Biochemist: The target is a bacterial peptidyl-prolyl cis-trans isomerase: MKIFKVLSILSIGLLAVSTQAKNVVLHTNYGEIKIALEQEKAPISSQNFLQYSESGFYNGTIFHRVIDGFMVQAGGFEVDMKQKKANAPIHNEANNGLKNLRGTVAMARTSDPHSATSQFFINTVDNDFLNFSAETARGWGYAVFGNVIEGMDVVDKISQVDTGRSGFHRDVPKQEIIIQSVTVE

The starting nanobody, numbered sequentially, is: QVQLVESGGGLVQAGGSLRLSCAASGRTGGILFMGWFRQAQGKEREFVATIAAFGFITYYTNSVKGRFTISRDDATNTVYLQMNSLKPEDTAIYYCAASKTTRRKLLRRVKSYVYWGQGTQVTVSS

Structure prediction before any mutation:
Amino acid sequence: MKIFKVLSILSIGLLAVSTQAKNVVLHTNYGEIKIALEQEKAPISSQNFLQYSESGFYNGTIFHRVIDGFMVQAGGFEVDMKQKKANAPIHNEANNGLKNLRGTVAMARTSDPHSATSQFFINTVDNDFLNFSAETARGWGYAVFGNVIEGMDVVDKISQVDTGRSGFHRDVPKQEIIIQSVTVE
Amino acid sequence: QVQLVESGGGLVQAGGSLRLSCAASGRTGGILFMGWFRQAQGKEREFVATIAAFGFITYYTNSVKGRFTISRDDATNTVYLQMNSLKPEDTAIYYCAASKTTRRKLLRRVKSYVYWGQGTQVTVSS
């Protein structure tokens, strides 16, 4: 089924254009962040991110955890730290060879390696301690599924905002940083 | 500026347990790891354990694996070291330390930690 469909499409050459990696633009009150997805190396995480993006799930969510010199995290909370109900978790793709380098986008998760849902983070420095080392609870690391291709200056601006405690949450921006909408290109 | 305050040291018999606490205060933004080093009389300060600020990634020196557990309470900005099955060789001043590095290879090095507590004495009698 799959192989003969691909061969039929390839006869015209238009298939190569239709398989181009997708870009996702986060429209924030701090500016735009354009992310190129790694759909070949991280197909599960990329499709998961696309589904949340296209459904409007990220609209009105905030960057709720910001740690200067490390990363900025978003995609799970609305204003006032209301957590959104996410879909079922996905398998961890951190063994895909992609490294947690500055500008890369990775799935946030709990201590269970296979618990990522909607939350993601953008590395603001090289974070090699997050990289895959073994298929164990300690070694799985965090799955990179894209990288910022435009708006890294916006990410850096977000990383430098004042933060504080909000209830039991730490490192919460004192000024709300809102993903107003998300477009897929 | 960050201040680190240790507590929970003391005298204990071999085979016993102690729990050390390290409370962090001040401008703790940018701290990525908090951990424990120890220094026995006449010896160099050595790595014991460290935990990531977000609580899931831990590293231990080999001599304490299976006996010591590092943990973090985000609500109180406190790191704990539960020390079980203590041996006389565990006798030392235990220092809490905080690091801004994300480099795995550097997390065992004293020089990679920029904030330090004053230390708490742990004495394990035979």
């Amino acid at each position: 089924m799959k192989i003969f469909k691909v061969l039929s499409i390839l006869s015209i050459g238009l298939l190569a254009v239709s398989t181009q990696a997708k870009n996702v633009v986060l429209h924030t009150n701090y500016g735009e962040i354009k992310i190129a997805l790694e759909q070949e190396k991280a197909p599960i995480s990329s499709q998961n991110f696309l589904q949340y993006s296209e459904s409007g799930f990220y609209n009105g969510t905030i960057f709720h955890r910001v740690i200067d010199g490390f990363m900025v995290q978003a995609g799970g909370f609305e204003v006032d730290m209301k957590q959104k109900k996410a879909n079922a978790p996905i398998h961890n793709e951190a063994n895909n060879g992609l490294k947690n380098l500055r500008g890369t986008v990775a799935m946030a998760r709990t201590s269970d390696p296979h618990s990522a849902t909607s939350q993601f983070f953008i590395n603001t420095v090289d974070n090699d301690f997050l990289n895959f080392s073994a298929e164990t609870a300690r070694g799985w690391g965090y799955a990179v599924f894209g990288n910022v291709i435009e708006g890294m200056d916006v990410v850096d601006k977000i990383s430098q905002v004042d933060t504080g405690r909000s209830g039991f949450h730490r490192d919460v921006p004192k000024q709300e940083i809102i993903i107003q909408s998300v477009t897929v290109e | 500026q960050v201040q680190l305050v240790e507590s929970g040291g003391g005298l204990v018999q071999a085979g016993g347990s102690l729990r050390l606490s390290c409370a962090a205060s001040g401008r703790t933004g940018g701290i990525l790891f908090m951990g424990w080093f120890r220094q026995a009389q006449g010896k160099e300060r050595e790595f014991v354990a460290t935990i990531a600020a977000f609580g899931f990634i831990t590293y231990y020196t080999n001599s304490v694996k299976g006996r010591f557990t590092i943990s973090r309470d985000d609500a109180t900005n406190t790191v704990y070291l539960q020390m079980n099955s203590l041996k006389p060789e565990d006798t030392a001043i235990y220092y809490c330390a905080a690091s801004k590095t994300t480099r795995r290879k550097l997390l065992r090095r004293v020089k990679s930690y920029v904030y330090w507590g004053q230390g708490t004495q742990v004495t394990v009698s035979s």

Structural biologist: Every structure and binding outcome here is computed, with no measured affinity behind it.

Biochemist: Is the p.Thr58Asp variant predicted to bind worse than the starting design?

Structural biologist: No, better, and it becomes the working design. In CDR2, Thr58 only grazes the target's Arg138, whereas aspartate forms a salt bridge with it. Pairing those charges probably helps, though neighboring contacts also shift.

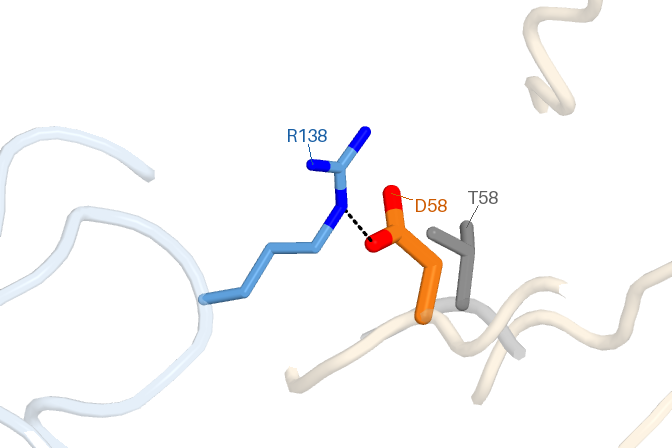
Substitution p.Thr58Asp beside target Arg138, with the old side chain gray, the new one orange and target residues blue. Dashes in these pictures mark polar contacts in a single prediction; the text goes by what most predictions agree on, which may be fewer bonds.

Biochemist: Quick check on p.Phe54His with p.Ser112Gly: gain, loss, or wash?

Structural biologist: A predicted gain, so both carry forward. In CDR2, Phe54 rests against target Arg65 and Ile67. Histidine keeps a ring but adds hydrogen bonds to target Arg65 and Asp171, plausibly suiting this charged patch. CDR3 position 112 makes no lasting contact either way, but the trial cannot separate the substitutions.

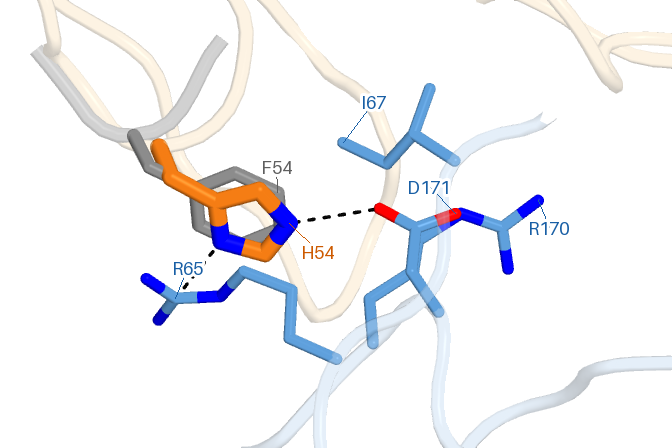
Substitution p.Phe54His with target Arg65, Ile67, Arg170 and Asp171.

Biochemist: True or false: combining p.Leu32Gly, p.Ile57Phe and p.Arg104Leu weakens predicted binding relative to the working design.

Structural biologist: True, greatly, and no reliable complex emerges. CDR1's Leu32 ordinarily contacts target Phe70 and Phe129, and CDR2's Ile57 meets target Phe129 and Arg138. CDR3's Arg104 hydrogen-bonds to the target backbone at Asp128 and Asn131, which a leucine side chain cannot do. Any of the substitutions could be responsible.

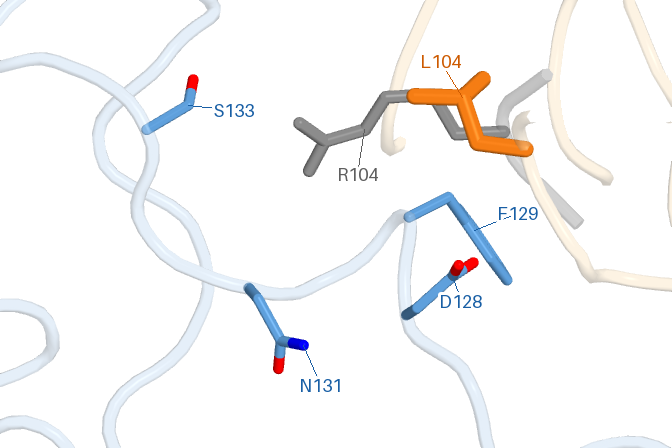
Substitution p.Arg104Leu with target Asp128, Phe129 and Asn131.

Biochemist: Does the variant with p.Thr28Leu, p.Leu32Phe and p.Thr102Pro bind worse in the model?

Structural biologist: Yes, worse. Phe32 keeps leucine's aromatic partners, but CDR1's Thr28 gives up its hydrogen bond to target Arg170. In CDR3, Pro102 loses threonine's bond to the backbone of target Asp126, although it gains a backbone bond with target Phe129. The missing hydroxyls may explain the decline.

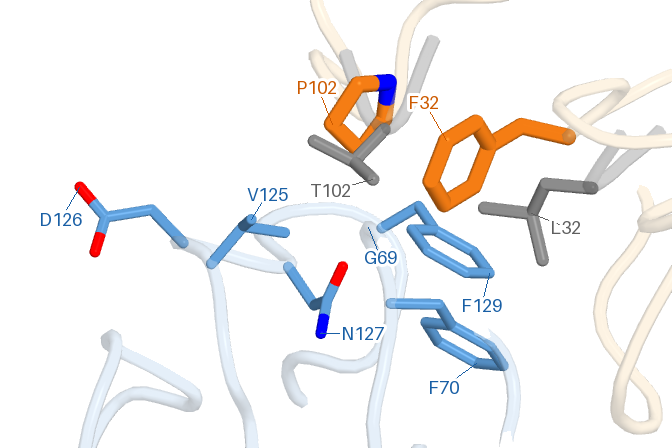
Substitutions p.Thr102Pro and p.Leu32Phe with target Phe70, Asp126, Asn127 and Phe129.

Biochemist: And p.Leu32Tyr with p.Arg104Gly: gain, loss, or wash?

Structural biologist: A large predicted loss, with no dependable placement. Glycine removes the side chain that reaches the target backbone, while tyrosine brings bulk and a hydroxyl beside the target's phenylalanines. Either could hurt.

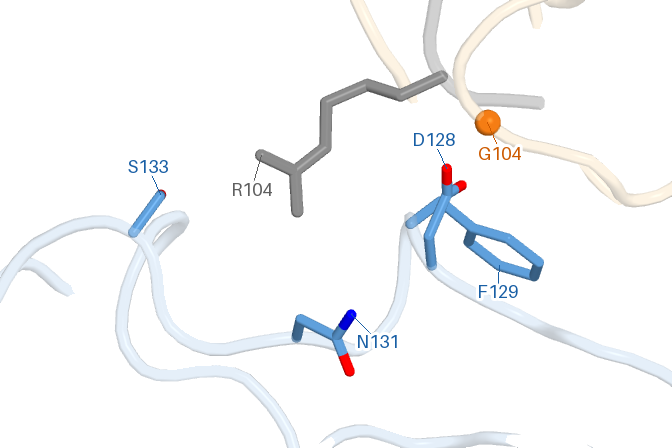
Substitution p.Arg104Gly with target Asp128, Phe129 and Asn131.

Biochemist: True or false: p.Gly30Ala with p.Phe33Tyr loosens predicted binding.

Structural biologist: True, severely, leaving the binding mode uncertain. Within CDR1, Gly30 skims target Asp68 and Phe33 lies against target Phe129. Alanine might restrict the loop, or tyrosine's hydroxyl might disturb a nonpolar contact.

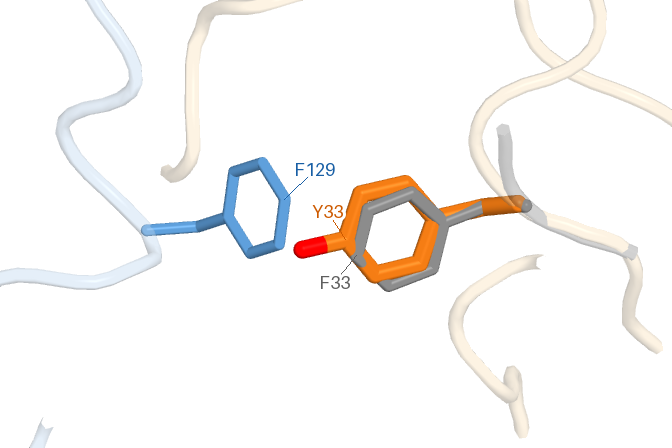
Substitution p.Phe33Tyr, overlaid on the earlier design's pose, with target Phe129.

Biochemist: Is the p.Leu32Ile, p.Tyr59Trp and p.Arg104Asn variant expected to bind worse?

Structural biologist: Yes, far worse, and its position is unresolved. Asparagine can donate hydrogen bonds but lacks arginine's reach and charge. However, isoleucine also reshapes the contact with the target's phenylalanines, and tryptophan enlarges a CDR2 residue that only brushes target Phe129, so the cause is unclear.

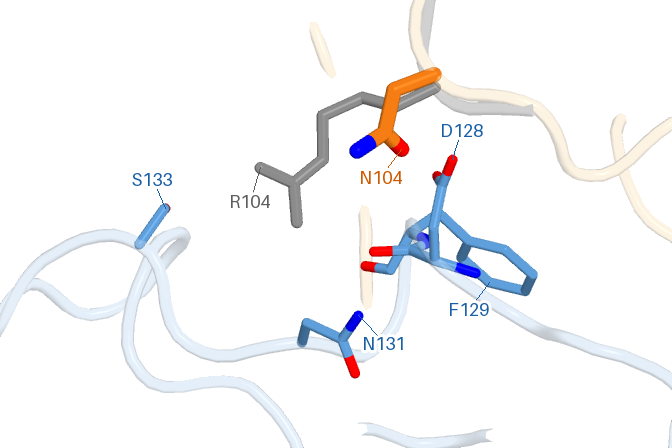
Substitution p.Arg104Asn, overlaid on the earlier design's pose, with target Asp128, Phe129 and Asn131.

Biochemist: What about p.His54Thr alone: gain, loss, or wash?

Structural biologist: A large predicted loss. Threonine touches target Ile67 and bonds to target Arg65 through its backbone, but histidine's side-chain bonds to Arg65 and Asp171 disappear, as does its contact with target Arg170. Polarity alone seems insufficient without the ring's reach.

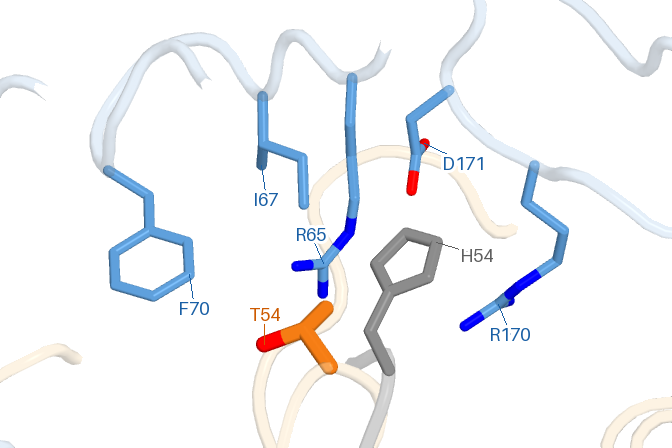
Substitution p.His54Thr with target Arg65, Ile67, Arg170 and Asp171.

Biochemist: True or false: the p.Arg104Lys variant is predicted to bind less tightly.

Structural biologist: True, less tightly. Lysine keeps the charge and the bond from its own backbone to target Asp128. It loses the side-chain bonds to the backbone of target Asp128 and Asn131, and the contact with target Phe129. This isolated substitution suggests that arginine's branched array of hydrogen-bond donors matters beyond its charge.

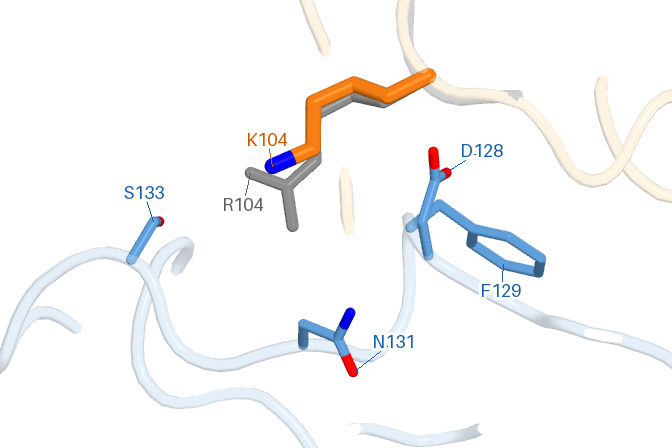
Substitution p.Arg104Lys with target Asp128, Phe129 and Asn131.

Biochemist: Do p.Gly55Ala, p.Ile57Val and p.Val114Leu together make predicted binding worse?

Structural biologist: No, better, and all three join the working design. In CDR2, Ala55 sets a methyl against target Tyr142, where glycine had no stable contact. The smaller Val57 eases away from target Phe129 and Arg138, and CDR3 position 114 stays off the interface. His54 trades its bond to target Asp171 for contacts with target Ile67 and Phe70 and a backbone bond to Arg65. The methyl may help, but its contribution is not isolated.

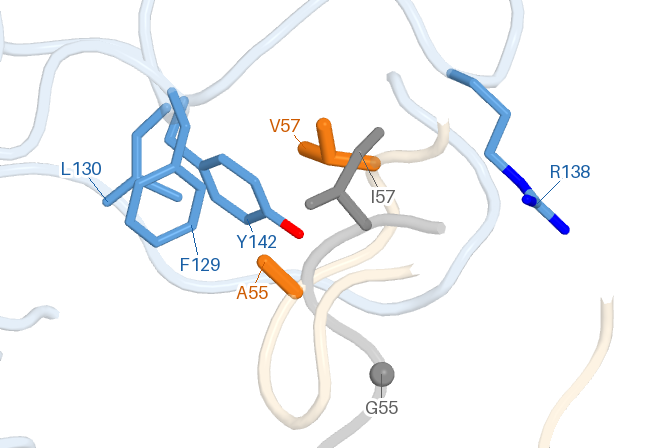
Substitutions p.Ile57Val and p.Gly55Ala with target Phe129, Arg138 and Tyr142.

Biochemist: Quick check on p.Ala55Leu: gain, loss, or wash?

Structural biologist: A large predicted loss, without a trustworthy complex. The space beside target Tyr142 apparently accommodates a methyl but not leucine's bulk.

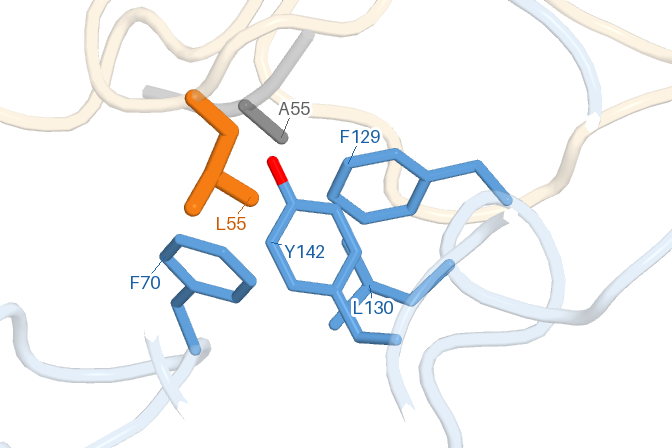
Substitution p.Ala55Leu with target Phe70, Leu130 and Tyr142.

Biochemist: True or false: p.Ala55Gln weakens modelled binding.

Structural biologist: True, by a wide margin. Glutamine reaches target Phe70 and Leu130 as well as Tyr142, yet the extra contact brings no benefit. Since nonpolar leucine also fares badly, crowding is the likeliest shared cause, perhaps compounded here by an amide in greasy surroundings.

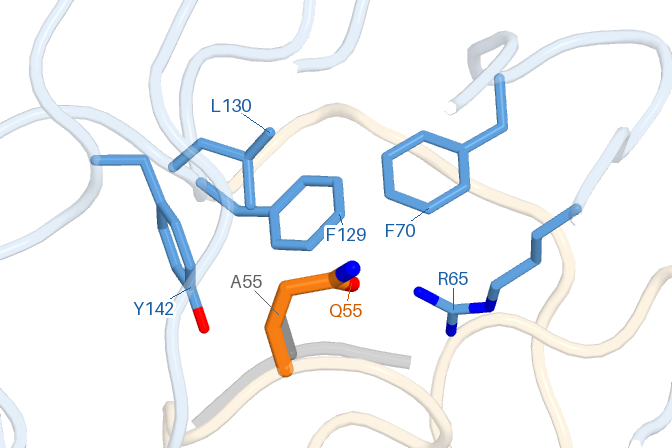
Substitution p.Ala55Gln with target Phe70, Leu130 and Tyr142.

Biochemist: Is the variant with p.Phe33Leu and p.Phe56Arg predicted to bind worse?

Structural biologist: Yes, much worse, with no credible binding mode. Phe33 loses the ring that meets target Phe129. CDR2's Phe56 normally lies against target Thr110 and Ser111, its backbone bonded to target Tyr142. Arginine would bring positive charge near target Arg109 and Arg138, though losing either ring might suffice.

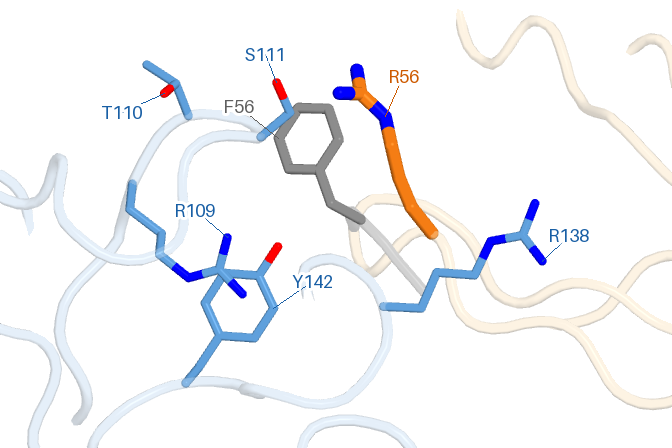
Substitution p.Phe56Arg with target Arg109, Thr110, Ser111, Arg138 and Tyr142.

Biochemist: And p.Phe56Leu with p.Thr102Leu: gain, loss, or wash?

Structural biologist: A large predicted loss, and the binder cannot be placed reliably. Leu56 lacks phenylalanine's flat face, while Leu102 lacks the hydroxyl that bonds to target Asp126. Their effects cannot be separated.

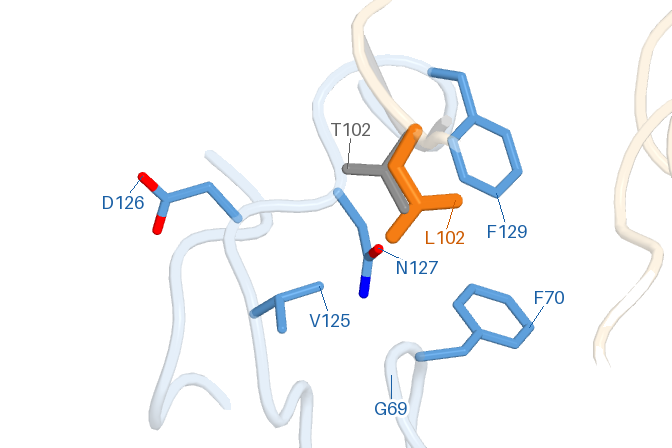
Substitution p.Thr102Leu, overlaid on the earlier design's pose, with target Asp126, Asn127 and Phe129.

Biochemist: True or false: the p.Ala53Leu variant is expected to bind less tightly.

Structural biologist: False, it is predicted to bind more tightly and becomes the working design. Neither residue at this CDR2 position touches the target consistently, so contacts do not explain the gain. Leucine might support the loop's shape.

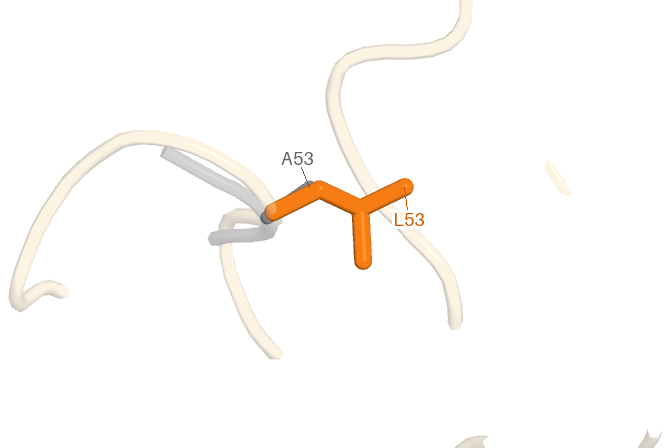
Substitution p.Ala53Leu, with no target residue close enough to be drawn.

Biochemist: Do p.Leu32Met, p.Phe56Leu and p.Arg104His together worsen predicted binding?

Structural biologist: Yes, greatly. Met32 touches target Phe129 as well as Phe70, but Leu56 loses target Thr110 while keeping Ser111 and the backbone bond to Tyr142. His104 drops arginine's side-chain bonds to target Asp128 and Asn131. That echoes the lysine trial, although the blame may be shared.

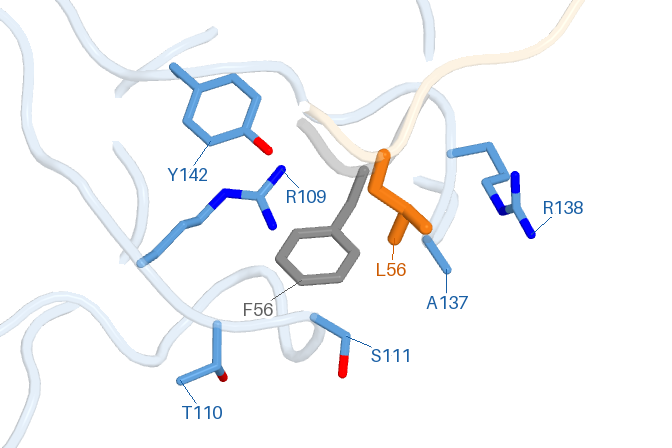
Substitution p.Phe56Leu with target Thr110, Ser111 and Tyr142.

Biochemist: Quick check on p.Leu107Phe: gain, loss, or wash?

Structural biologist: A predicted loss. In CDR3, phenylalanine settles against target Phe129, which leucine only grazes, but His54 loses its backbone bond to target Arg65. The added bulk may nudge the binder out of position.

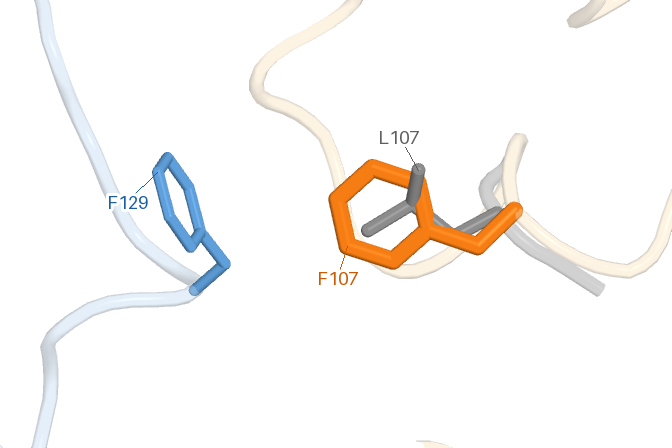
Substitution p.Leu107Phe with target Phe129.

Biochemist: Which design comes out best overall?

Structural biologist: The one carrying p.Ala53Leu, p.Phe54His, p.Gly55Ala, p.Ile57Val, p.Thr58Asp, p.Ser112Gly and p.Val114Leu. It is predicted to bind far better than the start, with a confidently modelled interface.

Its sequence is: QVQLVESGGGLVQAGGSLRLSCAASGRTGGILFMGWFRQAQGKEREFVATIALHAFVDYYTNSVKGRFTISRDDATNTVYLQMNSLKPEDTAIYYCAASKTTRRKLLRRVKGYLYWGQGTQVTVSS

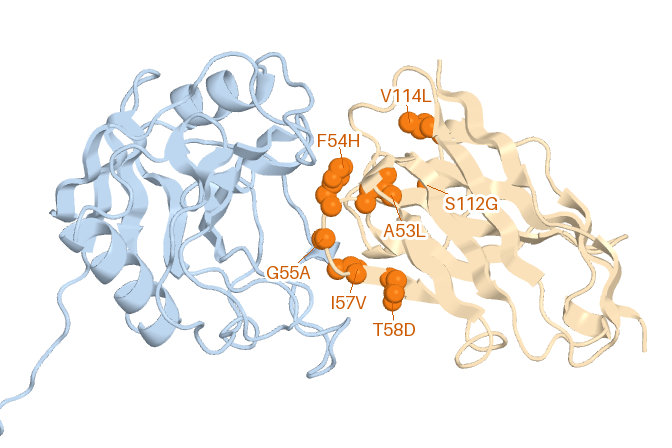
The final complex, with the target pale blue, the binder pale orange and side chains that differ from the start as orange spheres.

Biochemist: So what does this target want from a binder?

Structural biologist: In CDR2, the predictions favor histidine at 54 for target Arg65, a small residue at 55 beside target Tyr142, and aspartate at 58 opposite target Arg138. Leucine at 53 helps for unclear reasons. In CDR3, they favor arginine at 104 for the target backbone at Asp128 and Asn131, next to Arg103's untested salt bridge with Asp128.

More tentatively, since these changed only in combinations, they favor nonpolar Leu32, Phe33 and Val57 against target Phe70 and Phe129, Phe56 against target Thr110 and Ser111, and Thr102's hydroxyl for target Asp126. They argue against bulk at 55, threonine at 54, phenylalanine at 107 and replacing Arg104, even with another positive residue.